# How a nanobody's side chains fit PqqD

The starting design was a nanobody modelled with its CDR2 and CDR3 against the strands of coenzyme PQQ synthesis protein D (PqqD) from Bacteroidota, with CDR3 also reaching a helix.

Target sequence: MKIREEFKVREMAGEHVIVMPGRGGAADMTRIVSLNPSSMYLWEKLRGREFTAADAALLLTERYEVDADTARKDAGRWIASLAECGIVEE

Starting design: EVQLVESGGGLVKPGGSLRLSCAASGFTFSDFIMAWFRQAPGKEREFVSAILRGGGAFYVDSVKGRFTISRDNAKNSLYLQMNSLRAEDTAVYYCAAQKVDIGFGPPKDYWGQGTLVTVSS

A model of the two together, with the target as the first chain:
Amino acid sequence: MKIREEFKVREMAGEHVIVMPGRGGAADMTRIVSLNPSSMYLWEKLRGREFTAADAALLLTERYEVDADTARKDAGRWIASLAECGIVEE
Amino acid sequence: EVQLVESGGGLVKPGGSLRLSCAASGFTFSDFIMAWFRQAPGKEREFVSAILRGGGAFYVDSVKGRFTISRDNAKNSLYLQMNSLRAEDTAVYYCAAQKVDIGFGPPKDYWGQGTLVTVSS
Repeated sequence: MKIREEFKVREMAGEHVIVMPGRGGAADMTRIVSLNPSSMYLWEKLRGREFTAADAALLLTERYEVDADTARKDAGRWIASLAECGIVEE
Repeated sequence: EVQLVESGGGLVKPGGSLRLSCAASGFTFSDFIMAWFRQAPGKEREFVSAILRGGGAFYVDSVKGRFTISRDNAKNSLYLQMNSLRAEDTAVYYCAAQKVDIGFGPPKDYWGQGTLVTVSS
């Protein structure tokens, strides 16, 4: 999977966000998606490259004191959130 | 019981000004990104402006330099100062509260009922 290149993180006053355009079809609304420090870490490491859930989990274990099982779950949630927002592509 | 209640809409001539307010209750206001959307008759709802928890602001291009968003976390209130109004600004304006944190639970979106702004001669 890969982060879609049209999405840019904007930083203002220590907050990191993506301004999501409305999607076609029904009454889509613009969403402002927030990324916390661990989300920003994964984003910076994985943007511009193809990656798997395992790649994201490994990156979490390299930066944080988390076990492999917790890292797998957190990476899965991170990817699921990005997919729900349409930020990742296969 | 989450509530977002907009006020301050009305009839104004082109070139005029209005200030919209949104009073929020039933949630932790300071944890949310706050936004204004608008819906003109026969059109889809569109983004107008948003303000981050720390005060950073975004605007759609058509309102930049004319509209100013602000928030007062102590009063649980969101504002939109609208200057140099044009007929194209005629719409129902909606207050929205959004909490979409990647990796942290499902998104939360709350909406107000809207306030009508009419810009006409």

CDR2 lay over target R10, M12, E15, V17 and V19. CDR3 paired with the backbone of target S34 and met the helix around W78 and S81, while the framework rested on target M29 and T30. Numbering is sequential along each chain and follows no antibody scheme.

All structures and changes in binding here were predicted, and none was measured. Each mutant was built on and compared with the best design so far, called the template. Mutated residues always belong to the nanobody.

## CDR3 and the surfaces around it

The first mutant combined L52→E, I102→L and D109→Q. L52 had touched target E15 and V17, I102 had sat between strand and helix, and D109 had made a salt bridge to target R31. The complex was predicted to form less readily, and no reliable pose emerged. Repulsion between the new glutamate and target E15 was plausible, but no single mutation could be blamed.

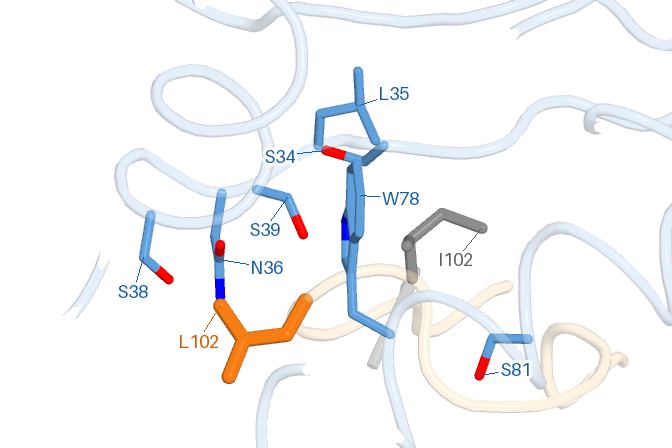
I102→L near target S34, W78 and S81, with the old side chain gray, the new one orange and target residues blue. Only one of the repeated predictions is pictured each time, with dashes for its possible hydrogen bonds; a bond that most other predictions lack is treated as absent in the text.

D101→L replaced an aspartate that hydrogen-bonded to target S34. Predicted binding was impaired. The mutant could not be placed with confidence, though leucine's inability to make that bond may have mattered.

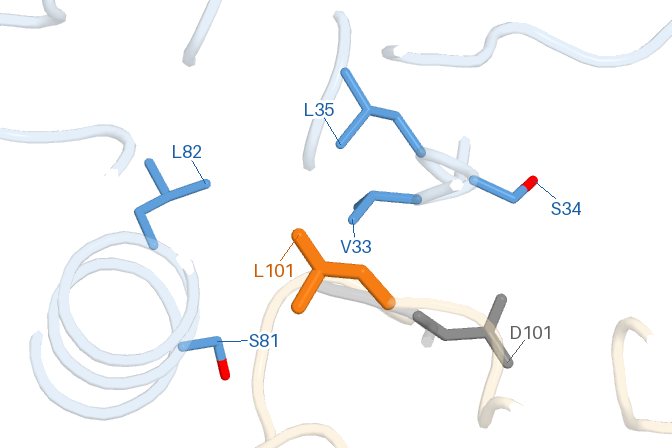
D101→L beside target V33, S34 and S81.

I102→Y changed the residue lying among target V33, W78, S81 and L82. Its computed affinity seemed lower than the template's. The pose was uncertain, and tyrosine was probably too large for the space.

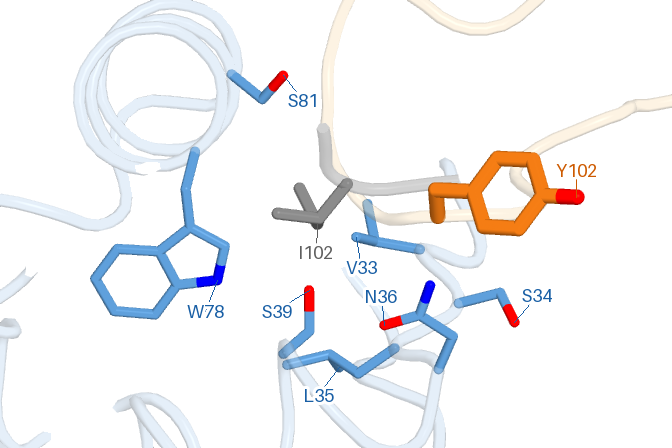
I102→Y laid onto the template's pose, with target V33, W78 and S81.

F104→Q replaced a ring resting on target N36. The predicted interface was likely better than the template's, and the mutation was carried forward. Glutamine only grazed N36, so a polar side chain may simply have suited this edge better.

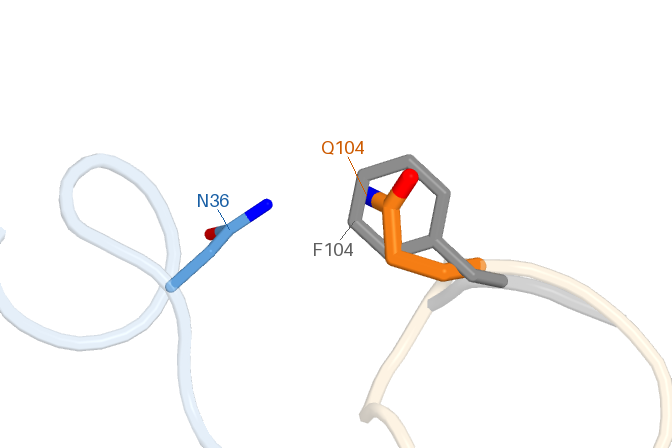
F104→Q next to target N36.

Q98→E, D101→Q and P107→N came together. Q98 had hydrogen-bonded to the backbone of target T30 and I32, D101 had brushed target S34, and P107 had leaned on target R31 and E84. The complex was predicted to form far less readily, with no dependable pose. Glutamate lacks glutamine's hydrogen-bond donor, which was one possible cause among the three changes.

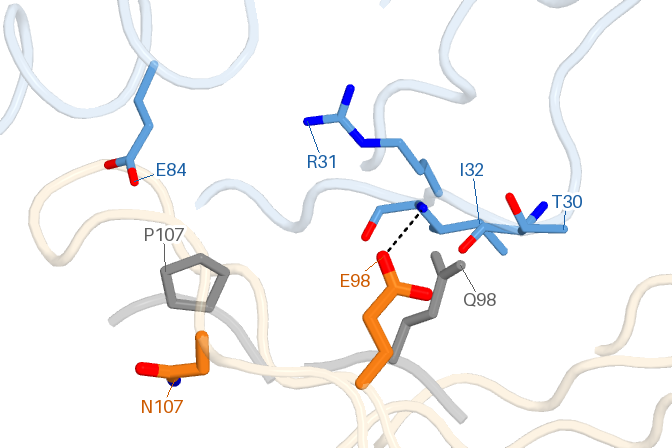
Q98→E and P107→N with target T30, R31, I32 and E84.

D109→E lengthened an acid that paired with target R31 but also lay near the negative target D28. Modelled binding improved, and this mutant became the template. The glutamate lay against target M29 without the salt bridge. Its extra reach may have eased repulsion from D28.

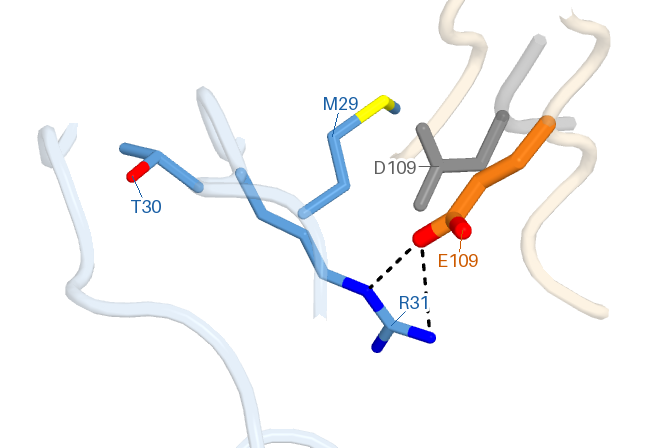
D109→E beside target M29, T30 and R31.

## The CDR3 tip against the helix

G103→T added a branched side chain where glycine's backbone hydrogen-bonded to target S81. Predicted affinity appeared far lower than the template's. No convincing pose was found, perhaps because the turn needed glycine's small size or flexibility.

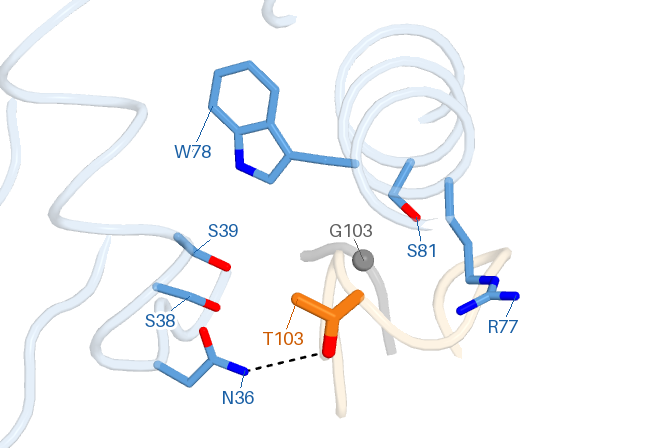
G103→T near target R77, W78 and S81.

G103→N put an amide at the same S81 contact. The computed interface was likely worse than the template's. Asparagine kept the backbone bond, hydrogen-bonded to target R77 and touched W78. Those contacts did not explain the loss, which might have reflected strain in the turn.

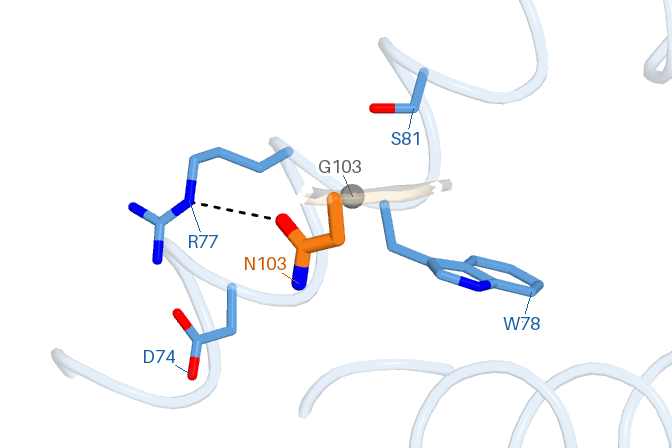
G103→N with target D74, R77, W78 and S81.

I102→V trimmed a carbon from the side chain touching target V33, W78, S81 and L82. The complex was predicted to form about as readily, and the template kept isoleucine. Valine lost V33 but held the helix contacts and the backbone bond to target S34, which apparently sufficed.

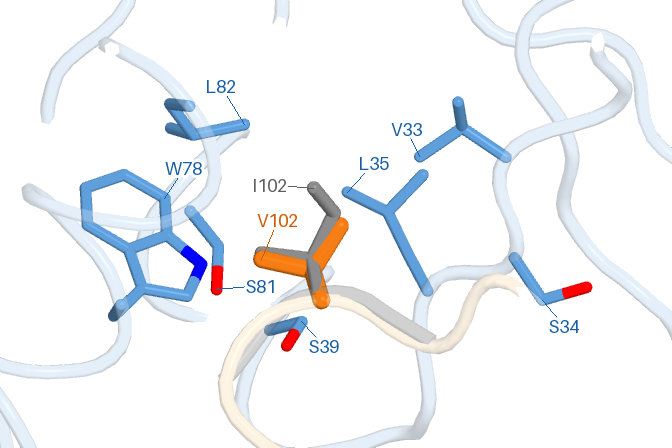
I102→V among target V33, W78, S81 and L82.

## CDR2 over the strands

The next mutant carried A57→T, F58→L and A97→S. A57 had grazed target M12, F58 had covered target R10, M12, V17 and V19, and A97 had made no lasting contact. Predicted binding improved, and all three entered the template.

L58 now lay on target M12 and I32, and the nanobody's L52 gained the same two partners. T57 still only grazed M12, and S97 stayed off the target. The two leucines may have formed a snugger hydrophobic patch, although no mutant isolated F58→L.

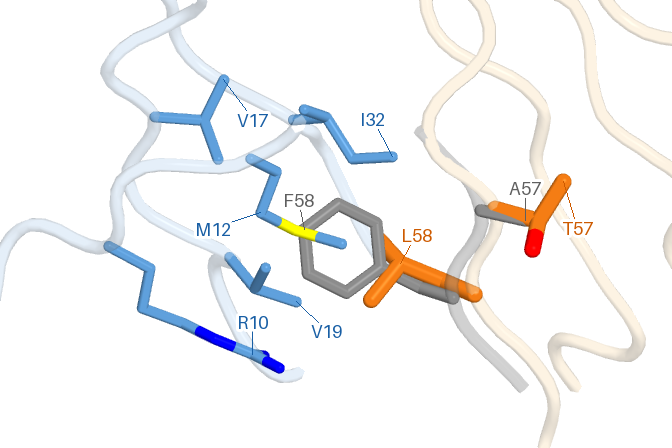
F58→L and A57→T over target R10, M12, V17, V19 and I32.

A50→L enlarged a residue that just reached target I32. Its expected affinity seemed lower than the template's. L50 pressed against I32, but nanobody L52 and L58 both lost that contact, and L58 also left target M12. The added bulk probably displaced its neighbours.

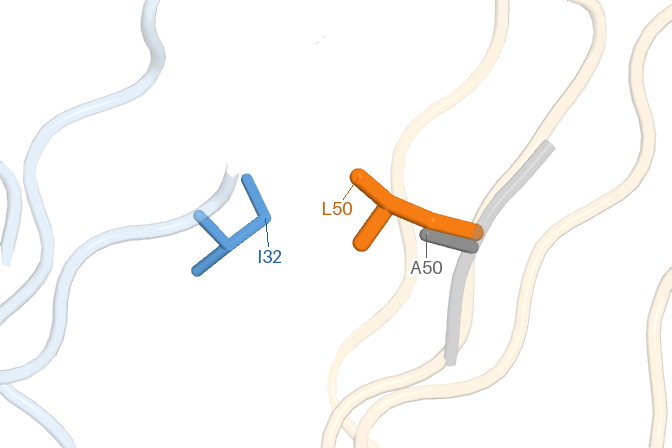
A50→L against target I32.

## Along CDR3, from base to tip

E109→D restored aspartate where glutamate, in this template, had no stable target contact. The predicted interface was likely worse, even though the salt bridge to target R31 returned. This agreed with the earlier swap in the opposite direction: an extra salt bridge did not guarantee a better design.

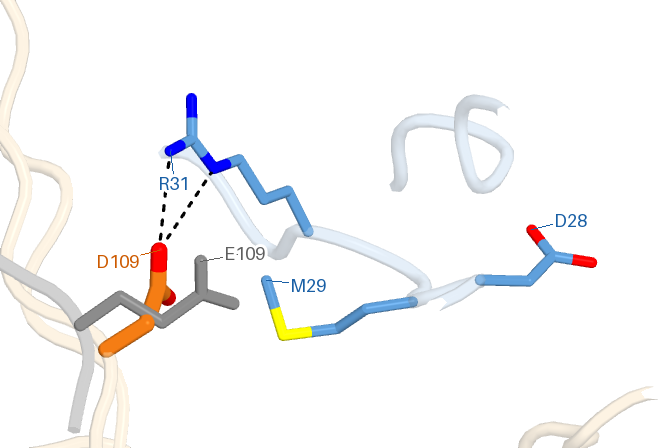
E109→D near target D28, M29 and R31.

I33→D in CDR1 was combined with V100→L and G103→S. I33 had touched target I32, V100 had lain on target V33 and paired with the S34 backbone, and G103 had bonded to target S81. The complex was predicted to form far less readily, and its pose was unresolved. A charge against I32, crowding at V33 or the loss of glycine could each have contributed.

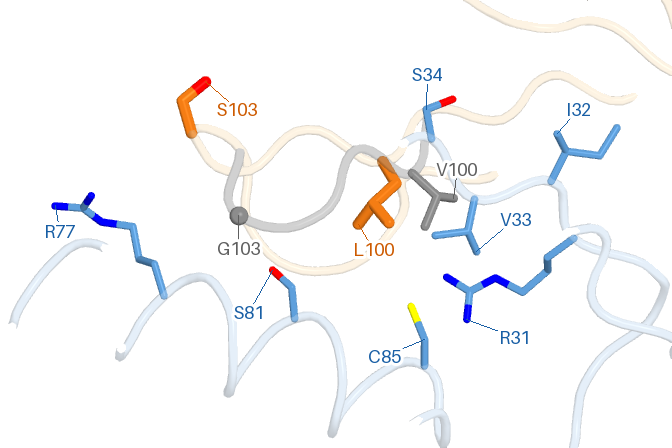
V100→L and G103→S laid onto the template's pose, with target V33, S34 and S81.

G103→W put the largest side chain on the turn bonded to target S81. Modelled binding was severely impaired. Tryptophan reached target N36, S38, L42, L60, D74 and W78, but the S81 bond disappeared, as did the bond from nanobody Q98 to target T30. Accommodating the ring probably shifted the loop.

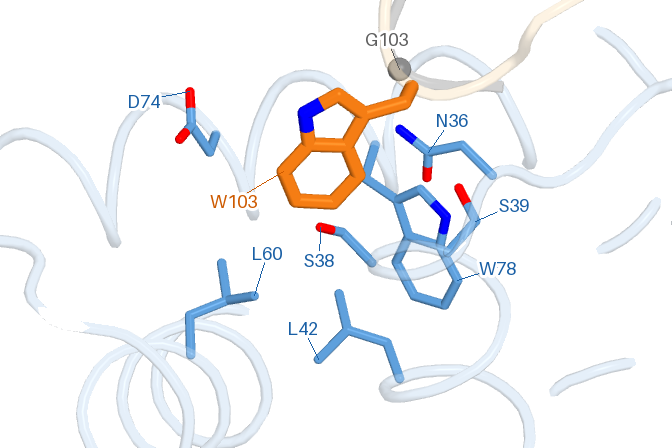
G103→W among target N36, S38, L42, L60, D74 and W78.

## Around target M12 and E15

L52→W enlarged a leucine touching target M12, E15 and I32. Computed affinity appeared far lower than the template's. Tryptophan kept those partners and added V17, but nanobody R53 and G54 lost their backbone hydrogen bonds to E15, and nanobody F47 left target T30. The ring seemed to have pushed CDR2 out of position.

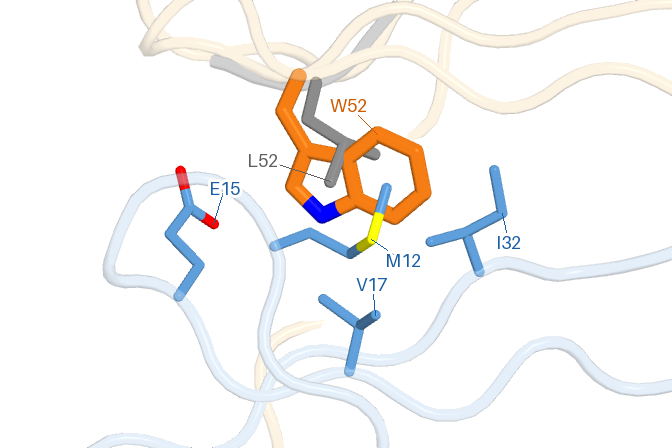
L52→W with target M12, E15, V17 and I32.

I33→N, L58→Y and Q98→M changed three residues that met target I32, with L58 also touching M12 and Q98 also bonding to T30. The predicted interface was likely far worse. N33 still touched I32, Y58 left it and hydrogen-bonded to target R10, and M98 kept contact without the bonds to the target backbone. Nanobody R53 also lost hydrogen bonds to target E15 and S34. The missing bonds were a plausible cause, but the mutations could not be separated.

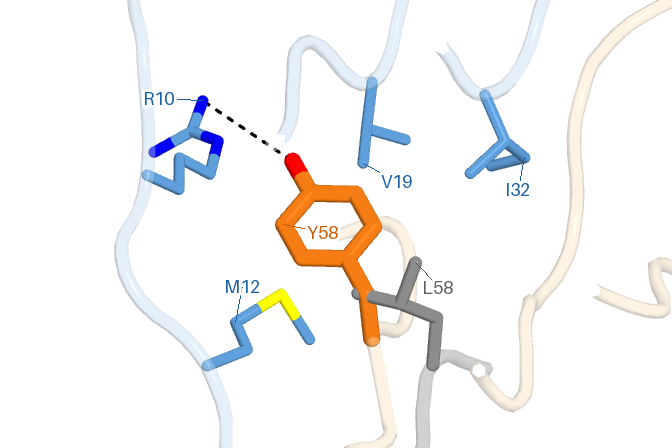
L58→Y near target R10, M12, V19 and I32.

R53→N replaced an arginine that made a salt bridge to target E15 and a hydrogen bond to target S34. The complex was predicted to form far less readily. Only the backbone bond to E15 survived, suggesting that arginine's charge and reach mattered.

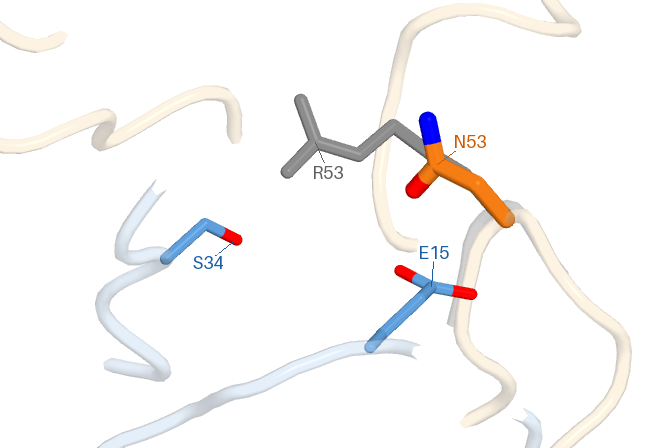
R53→N with target E15 and S34.

## CDR3 beside target S34 and R31

D101→R reversed the charge of a residue in light contact with target S34 and S81. Predicted binding was impaired. R101 only brushed S34, and nanobody R53 lost its hydrogen bond there. A second positive charge nearby may have disturbed R53.

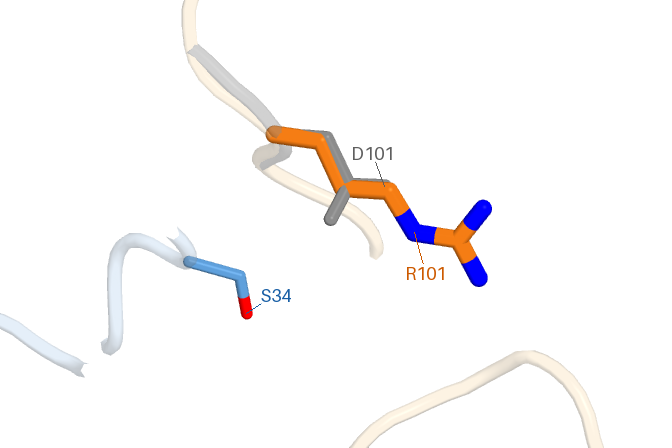
D101→R beside target S34.

P107→Y replaced a proline resting on target R31 and E84. Its predicted affinity seemed far lower than the template's. Tyrosine kept R31 but lost E84, and the loop may also have depended on proline's rigidity.

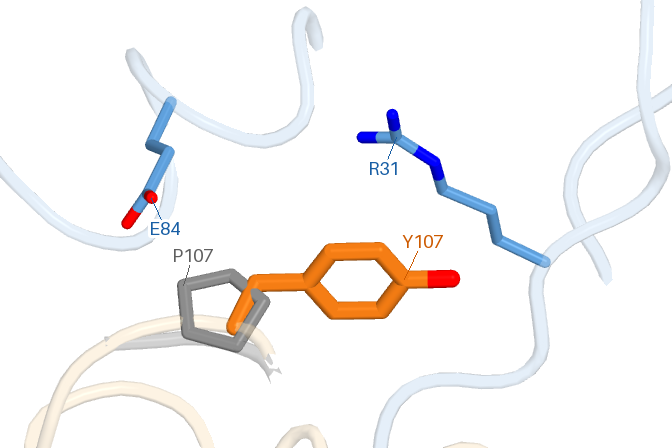
P107→Y with target R31 and E84.

## The interface as a whole

The best design carried A57→T, F58→L, A97→S, F104→Q and D109→E. It was predicted to bind far better than the start, with moderate confidence in its modelled interface.

Best design: EVQLVESGGGLVKPGGSLRLSCAASGFTFSDFIMAWFRQAPGKEREFVSAILRGGGTLYVDSVKGRFTISRDNAKNSLYLQMNSLRAEDTAVYYCASQKVDIGQGPPKEYWGQGTLVTVSS

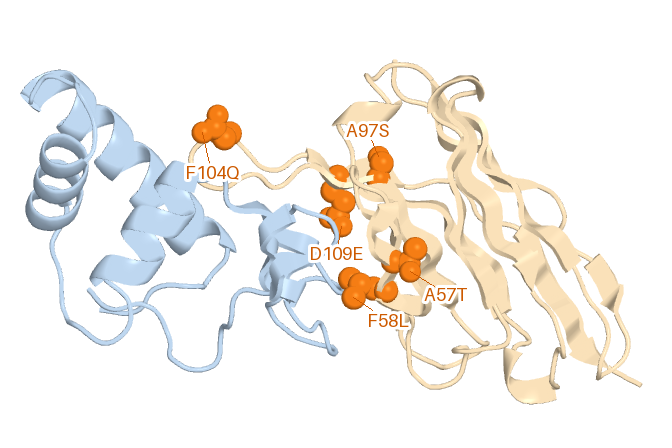
The final complex, with the target pale blue, the nanobody pale orange and side chains that differ from the start as orange spheres.

On the strands, the predictions favored medium-sized hydrophobic residues over target M12 and I32: leucines at nanobody positions 52 and 58, with I33 alongside and a small A50 leaving them room. They also favored arginine at 53, linking target E15 and S34, with the CDR2 backbone close enough to bond to E15.

In CDR3, the favored designs kept Q98 and V100 bonded to the target backbone, although neither was changed alone. The predictions preferred isoleucine or valine at 102 against the helix, glycine at 103 and proline at 107. At the margins they preferred aspartate at 101, glutamine over phenylalanine at 104, and glutamate over aspartate at 109.

They argued against replacing G103, enlarging A50, or putting large aromatics at 52, 102 or 107. Extra contact surface was a poor trade in these models when it cost backbone hydrogen bonds.